# Editing a minibinder against an ANTAR domain-containing protein

The target is an ANTAR domain-containing protein from Actinomycetes, possibly represented here by only one domain. Its binding site combines strands and helices, with nonpolar patches among charged residues.

Target sequence: MTEANRLAVEFAELAQRLQGSDTDMTLAEALRAAIAAVDADLGGIMLVRNGRAESAAVSDEIVVRADELQLEAGDGPCLEAIAERERFIIEDTAEDDRWPNWCAGVKELGIRSVLSVRLQTAAGTLGALNLYARGTSHFSENDAVVGTILAAHASVALAADKERVELRSAIDSRHMIGMAQGMLMERFKLDREQAFSVLRRYSQDRNVKLREVAAQLVESRALPQ

Starting minibinder, 63 residues: MRRRRLRDFRIRRVRDRNGRPFVAVSGYDDDGEPVPSLYPLKDPSDKEFFRVAREGLRELARQ

This is the structural model for those sequences.
């Protein structure tokens, strides 16, 4: 099987998986697939949105530090991929002179070779898929092609992603239930235990998880029917 | 040997109903559903984001 045919099969398999997943899972899976496809040791997706940088998905906290170092140094392959080129390969961070401050920093983290690929969403979000290896000369031009394909899929997932994701989706059940209890206590002059009993009764009567009843109350400011 | 660390972290900037900024971190591993955590931001700057995100990931990795 030729290299092009193998890449086409891998692309089709990834596209099929991403089609069936929710937005947050899809981004994490795209990163995992990219790391596996090029046998990287670490990886991440860095974004620049509304003038602010963030690590959107990472395999390890080391990748968050690598992203932070790029901003501290004011240089790096991710920032340059965003600005100038589609992709970069660094064969050895100890030898590369294009981004001397960033390379010195990530070498201290044990990163010796790098593949950075630009990504851009339909909504205008810019960023890069960054893949890292602890060995030198790890990434080939074929790996860069695979990375470009996977970055395109990650960009689709990011188009659905929103900074103002409601706190409900990110808060554990205890916080949501507590907020709902507080609303009931204030609105109906209930004590804490009475408010909890109201939520539990609605949960039982509707066969709906207690957290979900609480979330509906917080969102609508009304008890569900 | 079983891998000991969470591998697939999703990180997002979020706001509560009062507009207060947080970092939401969701870690994934072979053992189950995503484990979400929230960490307040002192301000919305990039420096604060990266500091808080790194600390949050360290906490999740120790679990």
């Amino acid at each position: 099987m030729t290299e092009a045919n193998r890449l086409a099969v891998e692309f089709a398999e990834l596209a099929q998986r991403l089609q069936g997943s929710d937005t947050d899972m899809t981004l994490a899976e795209a990163l995992r697939a990219a790391i596996a496809a090029v046998d990287a040791d670490l990886g991440g997706i860095m974004l620049v949105r509304n003038g602010r940088a963030e690590s959107a998905a990472v395999s390890d906290e080391i990748v968050v530090r690598a992203d932070e170092l790029q901003l501290e140094a004011g240089d790096g392959p991710c920032l340059e991929a965003i600005a100038e080129r589609e992709r970069f390969i660094i064969e050895d961070t100890a030898e590369d002179d294009r981004w001397p401050n960033w390379c010195a920093g990530v070498k201290e983290l044990g990163i010796r070779s790098v593949l950075s690929v630009r990504l851009q969403t339909a909504a205008g979000t810019l960023g890069a898929l960054n893949l890292y290896a602890r060995g030198t000369s790890h990434f080939s031009e074929n790996d860069a092609v695979v990375g470009t394909i996977l970055a395109a899929h990650a960009s689709v997932a990011l188009a659905a992603d929103k900074e103002r994701v409601e706190l409900r989706s990110a808060i554990d059940s205890r916080h949501m239930i507590g907020m709902a209890q507080g609303m009931l206590m204030e609105r109906f002059k209930l004590d804490r235990e009475q408010a909890f009993s109201v939520l539990r009764r609605y949960s039982q009567d509707r066969n709906v998880k207690l957290r979900e009843v609480a979330a509906q109350l917080v969102e609508s400011r009304a008890l569900p029917q | 040997m079983r891998r000991r660390r969470l591998r697939d972290f999703r990180i997002r900037r979020v706001r509560d109903r009062n507009g207060r900024p947080f970092v939401a971190v969701s870690g994934y591993d072979d053992d189950g559903e995503p484990v979400p955590s929230l960490y307040p931001l002192k301000d919305p700057s990039d420096k604060e984001f990266f500091r808080v995100a790194r600390e949050g990931l360290r906490e999740l990795a120790r679990q």

All structures and outcomes here were computed, and no affinity was measured. Each candidate was made from, and compared with, the baseline, meaning the best design up to that point.

## L57V

In the L57V candidate, the predicted interaction with the target was strengthened. In the binder's helix, leucine had rested against the target's E61 and V64. Valine kept E61 and met V58 and D60 instead of V64. The pose shifted, so the shorter side chain may have let the helix settle closer. L57V entered the baseline.

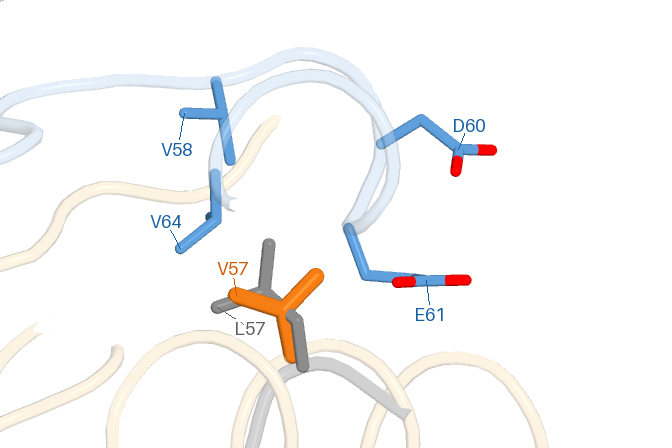
L57V near the target's V58, D60, E61 and V64, with the old binder overlaid on the new pose, the old side chain gray, the new one orange and target residues blue. These views use one predicted model apiece and draw its polar contacts as dashes; the description keeps to bonds found in a majority of the models.

## R17L, Y28I and F50E

Against the baseline, this candidate was predicted to bind far more weakly. It yielded no reliable pose and was dropped. The binder's loop residue R17 had lacked a steady contact, but its strand residue Y28 had touched the target's D24, M25 and A28. Its helical F50 had covered a patch including the target's D67, E68 and L71. Glutamate beside those acids could be repelled, although the three edits were not separated.

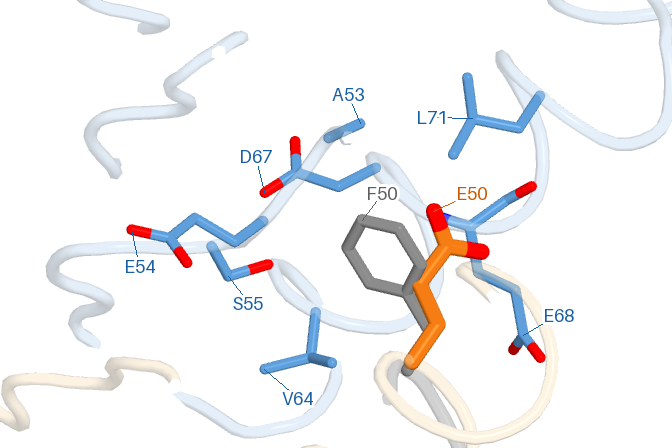
F50E, overlaid on the earlier design's pose, near the target's D67, E68 and L71.

## D8A

With D8A, the binder was predicted to hold the target more tightly. This loop aspartate had formed a salt bridge with the target's R32. Alanine gave up the bridge but lay against both R32 and A28. As the pose moved, the binder's L6 reached the target's I35, and its D46 paired with the target's R52. The better overall fit apparently outweighed the lost charge pair, and D8A was kept.

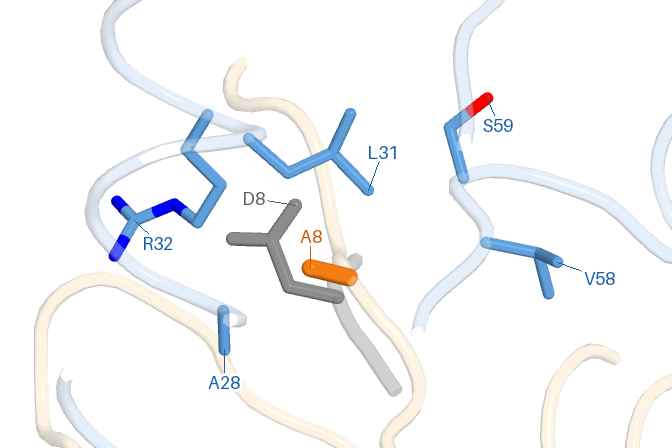
D8A beside the target's A28, L31 and R32.

## I11P and F50Q

Introducing I11P and F50Q brought a large decline in predicted binding. In the binder's first strand, I11 had hydrogen-bonded backbone to backbone with the target's A56 and touched S55 and V58. Proline, which has no backbone NH to donate, retained only the S55 contact. The binder's Q50 gained hydrogen bonds to the target's S55. Broken strand pairing was a plausible cause of the decline, and the baseline stood.

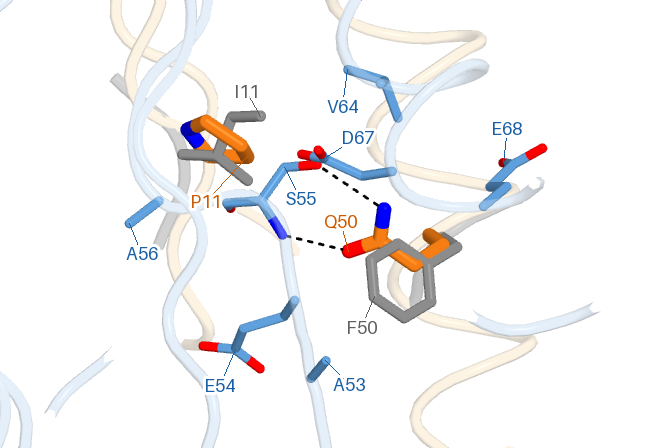
I11P and F50Q near the target's S55, A56 and E68, with the old binder overlaid on the new pose.

## Y28F

In the Y28F candidate, the modelled interaction was preserved. Tyrosine in the binder's second strand had touched the target's D24, M25 and A28, while phenylalanine touched only A28. The hydroxyl seemed dispensable in this setting, but the edit offered no clear gain and was not adopted.

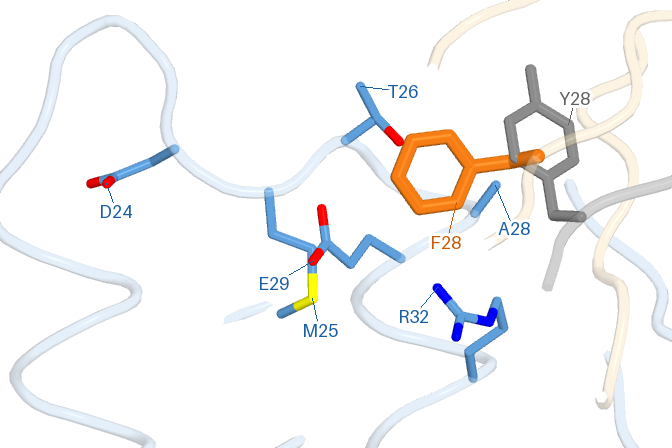
Y28F near the target's D24, M25 and A28.

## V57T

The V57T candidate and the baseline were predicted to bind about equally. Threonine resembles valine in shape, with a hydroxyl replacing one methyl. It stayed against the target's D60 and E61 but lost V58. Together with L57V, this suggested that compactness mattered more here than being strictly nonpolar. Valine stayed.

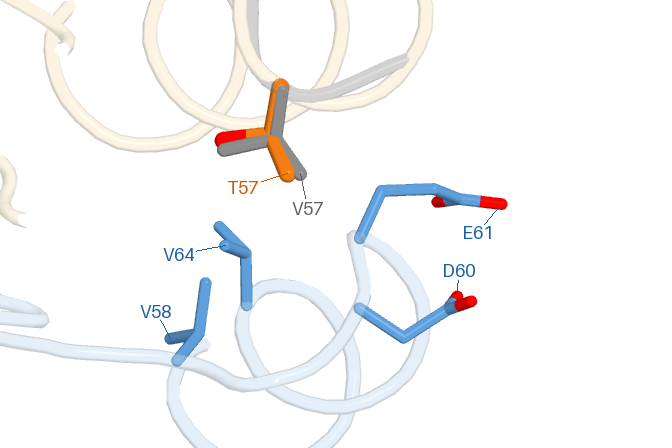
V57T near the target's V58, D60 and E61, with the old binder overlaid on the new pose.

## F9Y, D30E and F50Q

With these edits, the binder was expected to grip the target more tightly. In the first strand, Y9 kept phenylalanine's contacts with the target's V58 and S59, including the backbone bond to V58. Loop position 30 had no steady contact before or after.

The clearest local change was at binder position 50. Glutamine still lay against the target's E68 and L71, and its amide could do what a phenyl ring cannot: it hydrogen-bonded to S55 and to the backbones of S55 and V64. This may explain the gain, though no edit was isolated. It also pointed to proline as the likelier problem in the earlier pairing with F50Q. All three edits were carried forward.

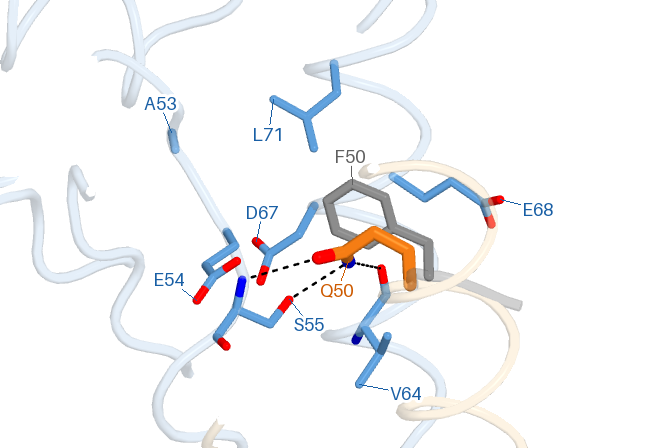
F50Q among the target's S55, V64, E68 and L71.

## L6D and A53W

Making L6D and A53W produced a steep fall in predicted binding. No dependable pose emerged. The binder's loop residue L6 had leaned on the target's R32 and I35, and its helical A53 had only grazed the target's V64. Aspartate may have spoiled a nonpolar contact, tryptophan may have been too bulky, or both. Neither was kept.

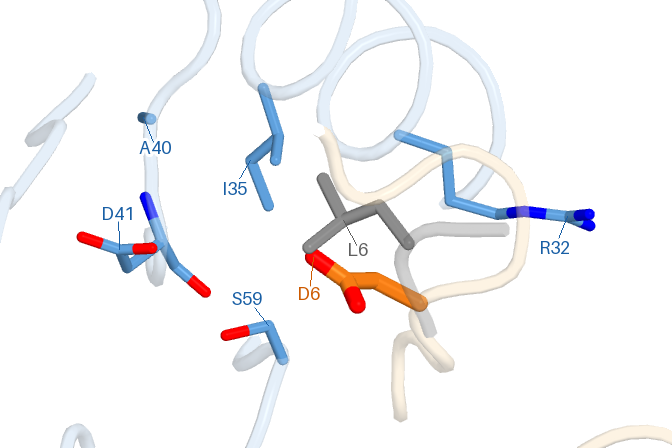
L6D near the target's R32 and I35.

## A8I and I11V

In this candidate, the predicted interaction was essentially unchanged. Isoleucine at binder position 8 reached beyond the target's A28 to L31, R32 and S59. Valine at position 11 lost the target's V58 but preserved the backbone bond to A56. The effects may have cancelled, or both may have been small. The baseline was retained.

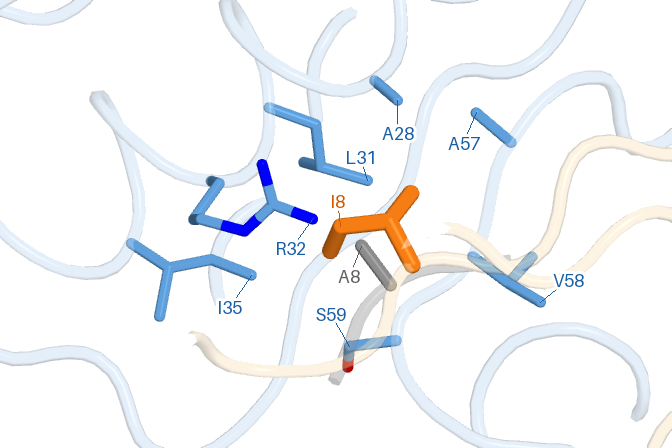
A8I among the target's A28, L31, R32 and S59.

## R5F and L6P

This candidate and the baseline came out about level in predicted binding. Binder position 5, in a loop, had no steady contact with either side chain. Proline at position 6 lost leucine's contact with the target's I35 and only brushed R32. That contact therefore seemed nonessential, which weakened the idea that its loss alone explained the L6D and A53W result. Neither edit was adopted.

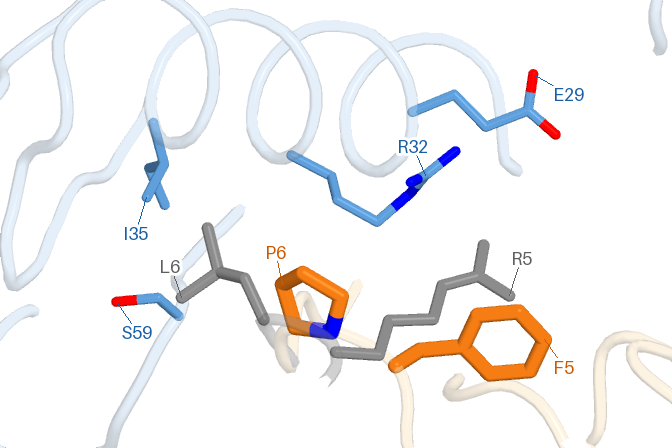
R5F and L6P near the target's R32 and I35.

## P44D

With P44D, the binder was predicted to bind much like the baseline. This loop proline had scarcely met the target's R52. Aspartate formed a backbone hydrogen bond with R52, but a new bond at the edge of the interface apparently added little. Proline stayed.

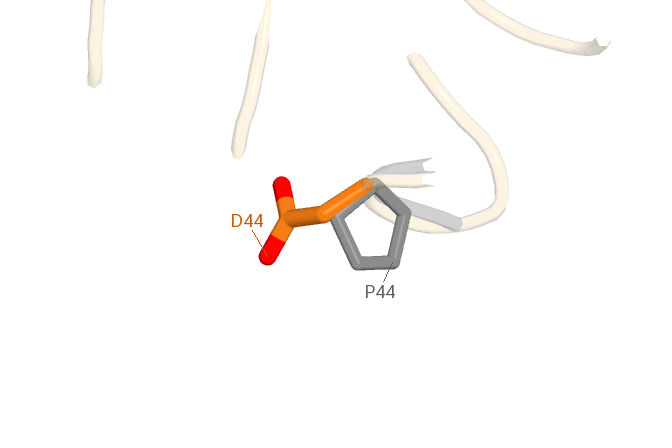
P44D, with the old binder overlaid on the new pose and no target residue close enough to draw.

## R10D and F49H

Introducing R10D and F49H led to a large drop in predicted binding. In the binder's first strand, R10 had touched the target's L27 and bonded to the backbone of A56. Aspartate instead bonded to T26 and the backbones of L27 and A28, and the pose shifted. In the binder's helix, H49 kept phenylalanine's contact with the target's E54. An acid near the target's D24 may have been unfavorable, but histidine's share was unknown. Both edits were discarded.

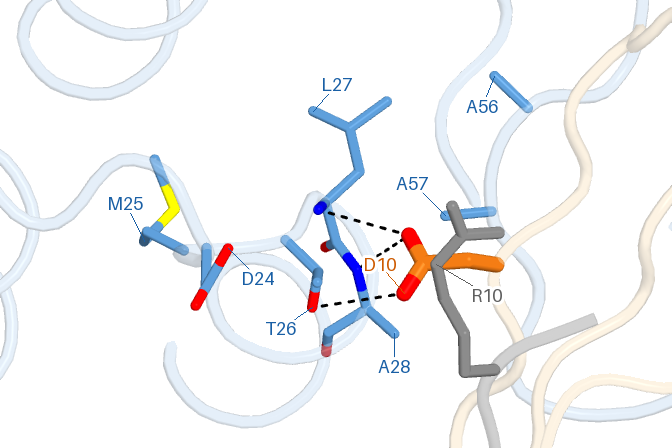
R10D near the target's D24, T26, L27, A28 and A56.

## Q50R

In the Q50R candidate, the modelled interaction was weakened. Arginine formed a salt bridge with the target's E68 but gave up glutamine's hydrogen bonds to S55 and V64 and its contact with L71. A well-fitted neutral amide seemed to suit this spot better than a complementary charge. Glutamine stayed.

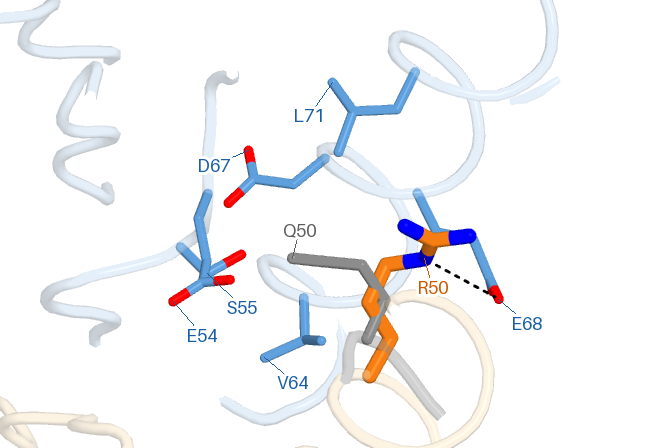
Q50R near the target's S55, V64, E68 and L71.

## R54L

Relative to the baseline, R54L was predicted to bind more weakly. Leucine in the binder's helix still touched the target's E61, V64 and R65, but could not maintain arginine's salt bridge with E61. Removing the like charge beside R65 evidently did not compensate, suggesting that the charge was useful here. Arginine stayed.

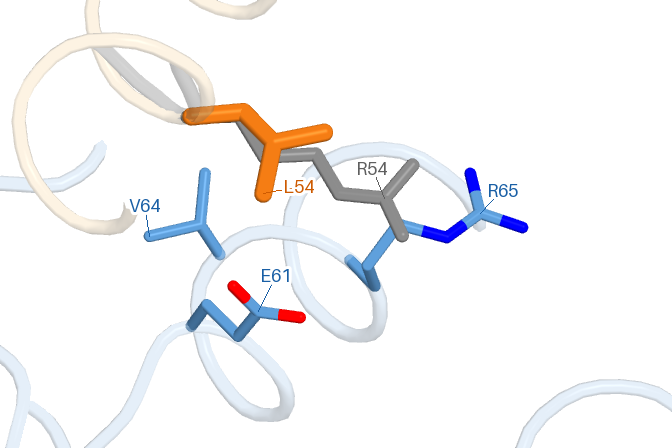
R54L near the target's E61, V64 and R65, with the old binder overlaid on the new pose.

## R10V and Y28F

With R10V and Y28F, the binder was predicted to bind more tightly. Valine lay against the target's D24 and L27, giving up the bond to A56 but removing a positive charge near the target's R49. In the shifted pose, the binder's I11 gained a backbone hydrogen bond to R49. The binder's F28 lost tyrosine's hydrogen bond to the target's E29 and rested on M25 and A28. Y28F alone had been neutral, hinting that R10V mattered more, but that comparison used an earlier baseline. Both edits were kept.

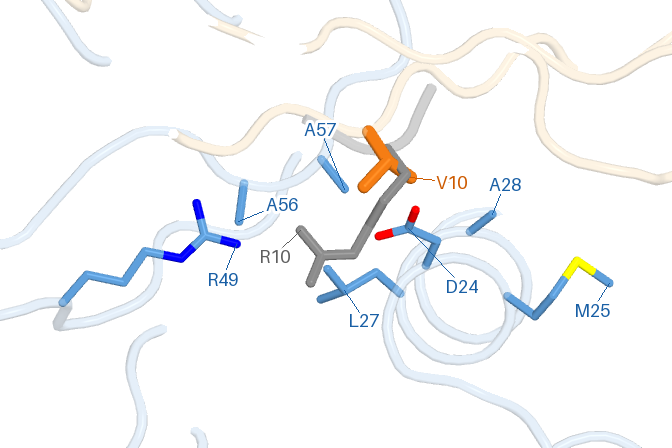
R10V near the target's D24, L27, R49 and A56.

## The resulting design

The last candidate was the best overall, with a confidently modelled interface and predicted binding far better than the start. It carried D8A, F9Y, R10V, Y28F, D30E, F50Q and L57V.

Final sequence: MRRRRLRAYVIRRVRDRNGRPFVAVSGFDEDGEPVPSLYPLKDPSDKEFQRVAREGVRELARQ

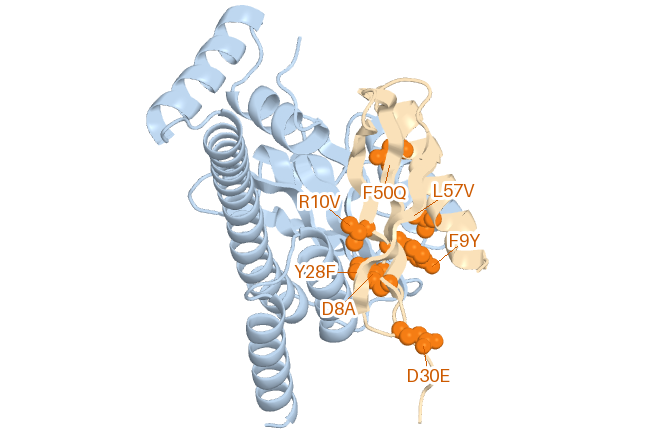
The final complex, with the target pale blue, the binder pale orange and side chains that differ from the start as orange spheres.

## What this target wants from a binder

The predictions favor a binder strand whose positions 9 and 11 pair with the backbones of the target's V58 and A56. The preferred design had an aromatic residue at 9 and a branched nonpolar one at 11. Nonpolar side chains at binder positions 8, 10 and 28 suited the surface around the target's M25, L27 and A28.

Along the binder's helix, they favor glutamine at 50 for hydrogen bonds to the target's S55, arginine at 54 within reach of its E61 or E68, and compact valine or threonine at 57.

They argue against arginine at 50, leucine at 54 and the longer leucine at 57. Proline at 11, acids at 6, 10 or 50, and tryptophan at 53 also warrant caution, though each appeared only alongside other edits. Added contacts did not reliably improve predicted binding, so each new bond should be weighed against what it displaces.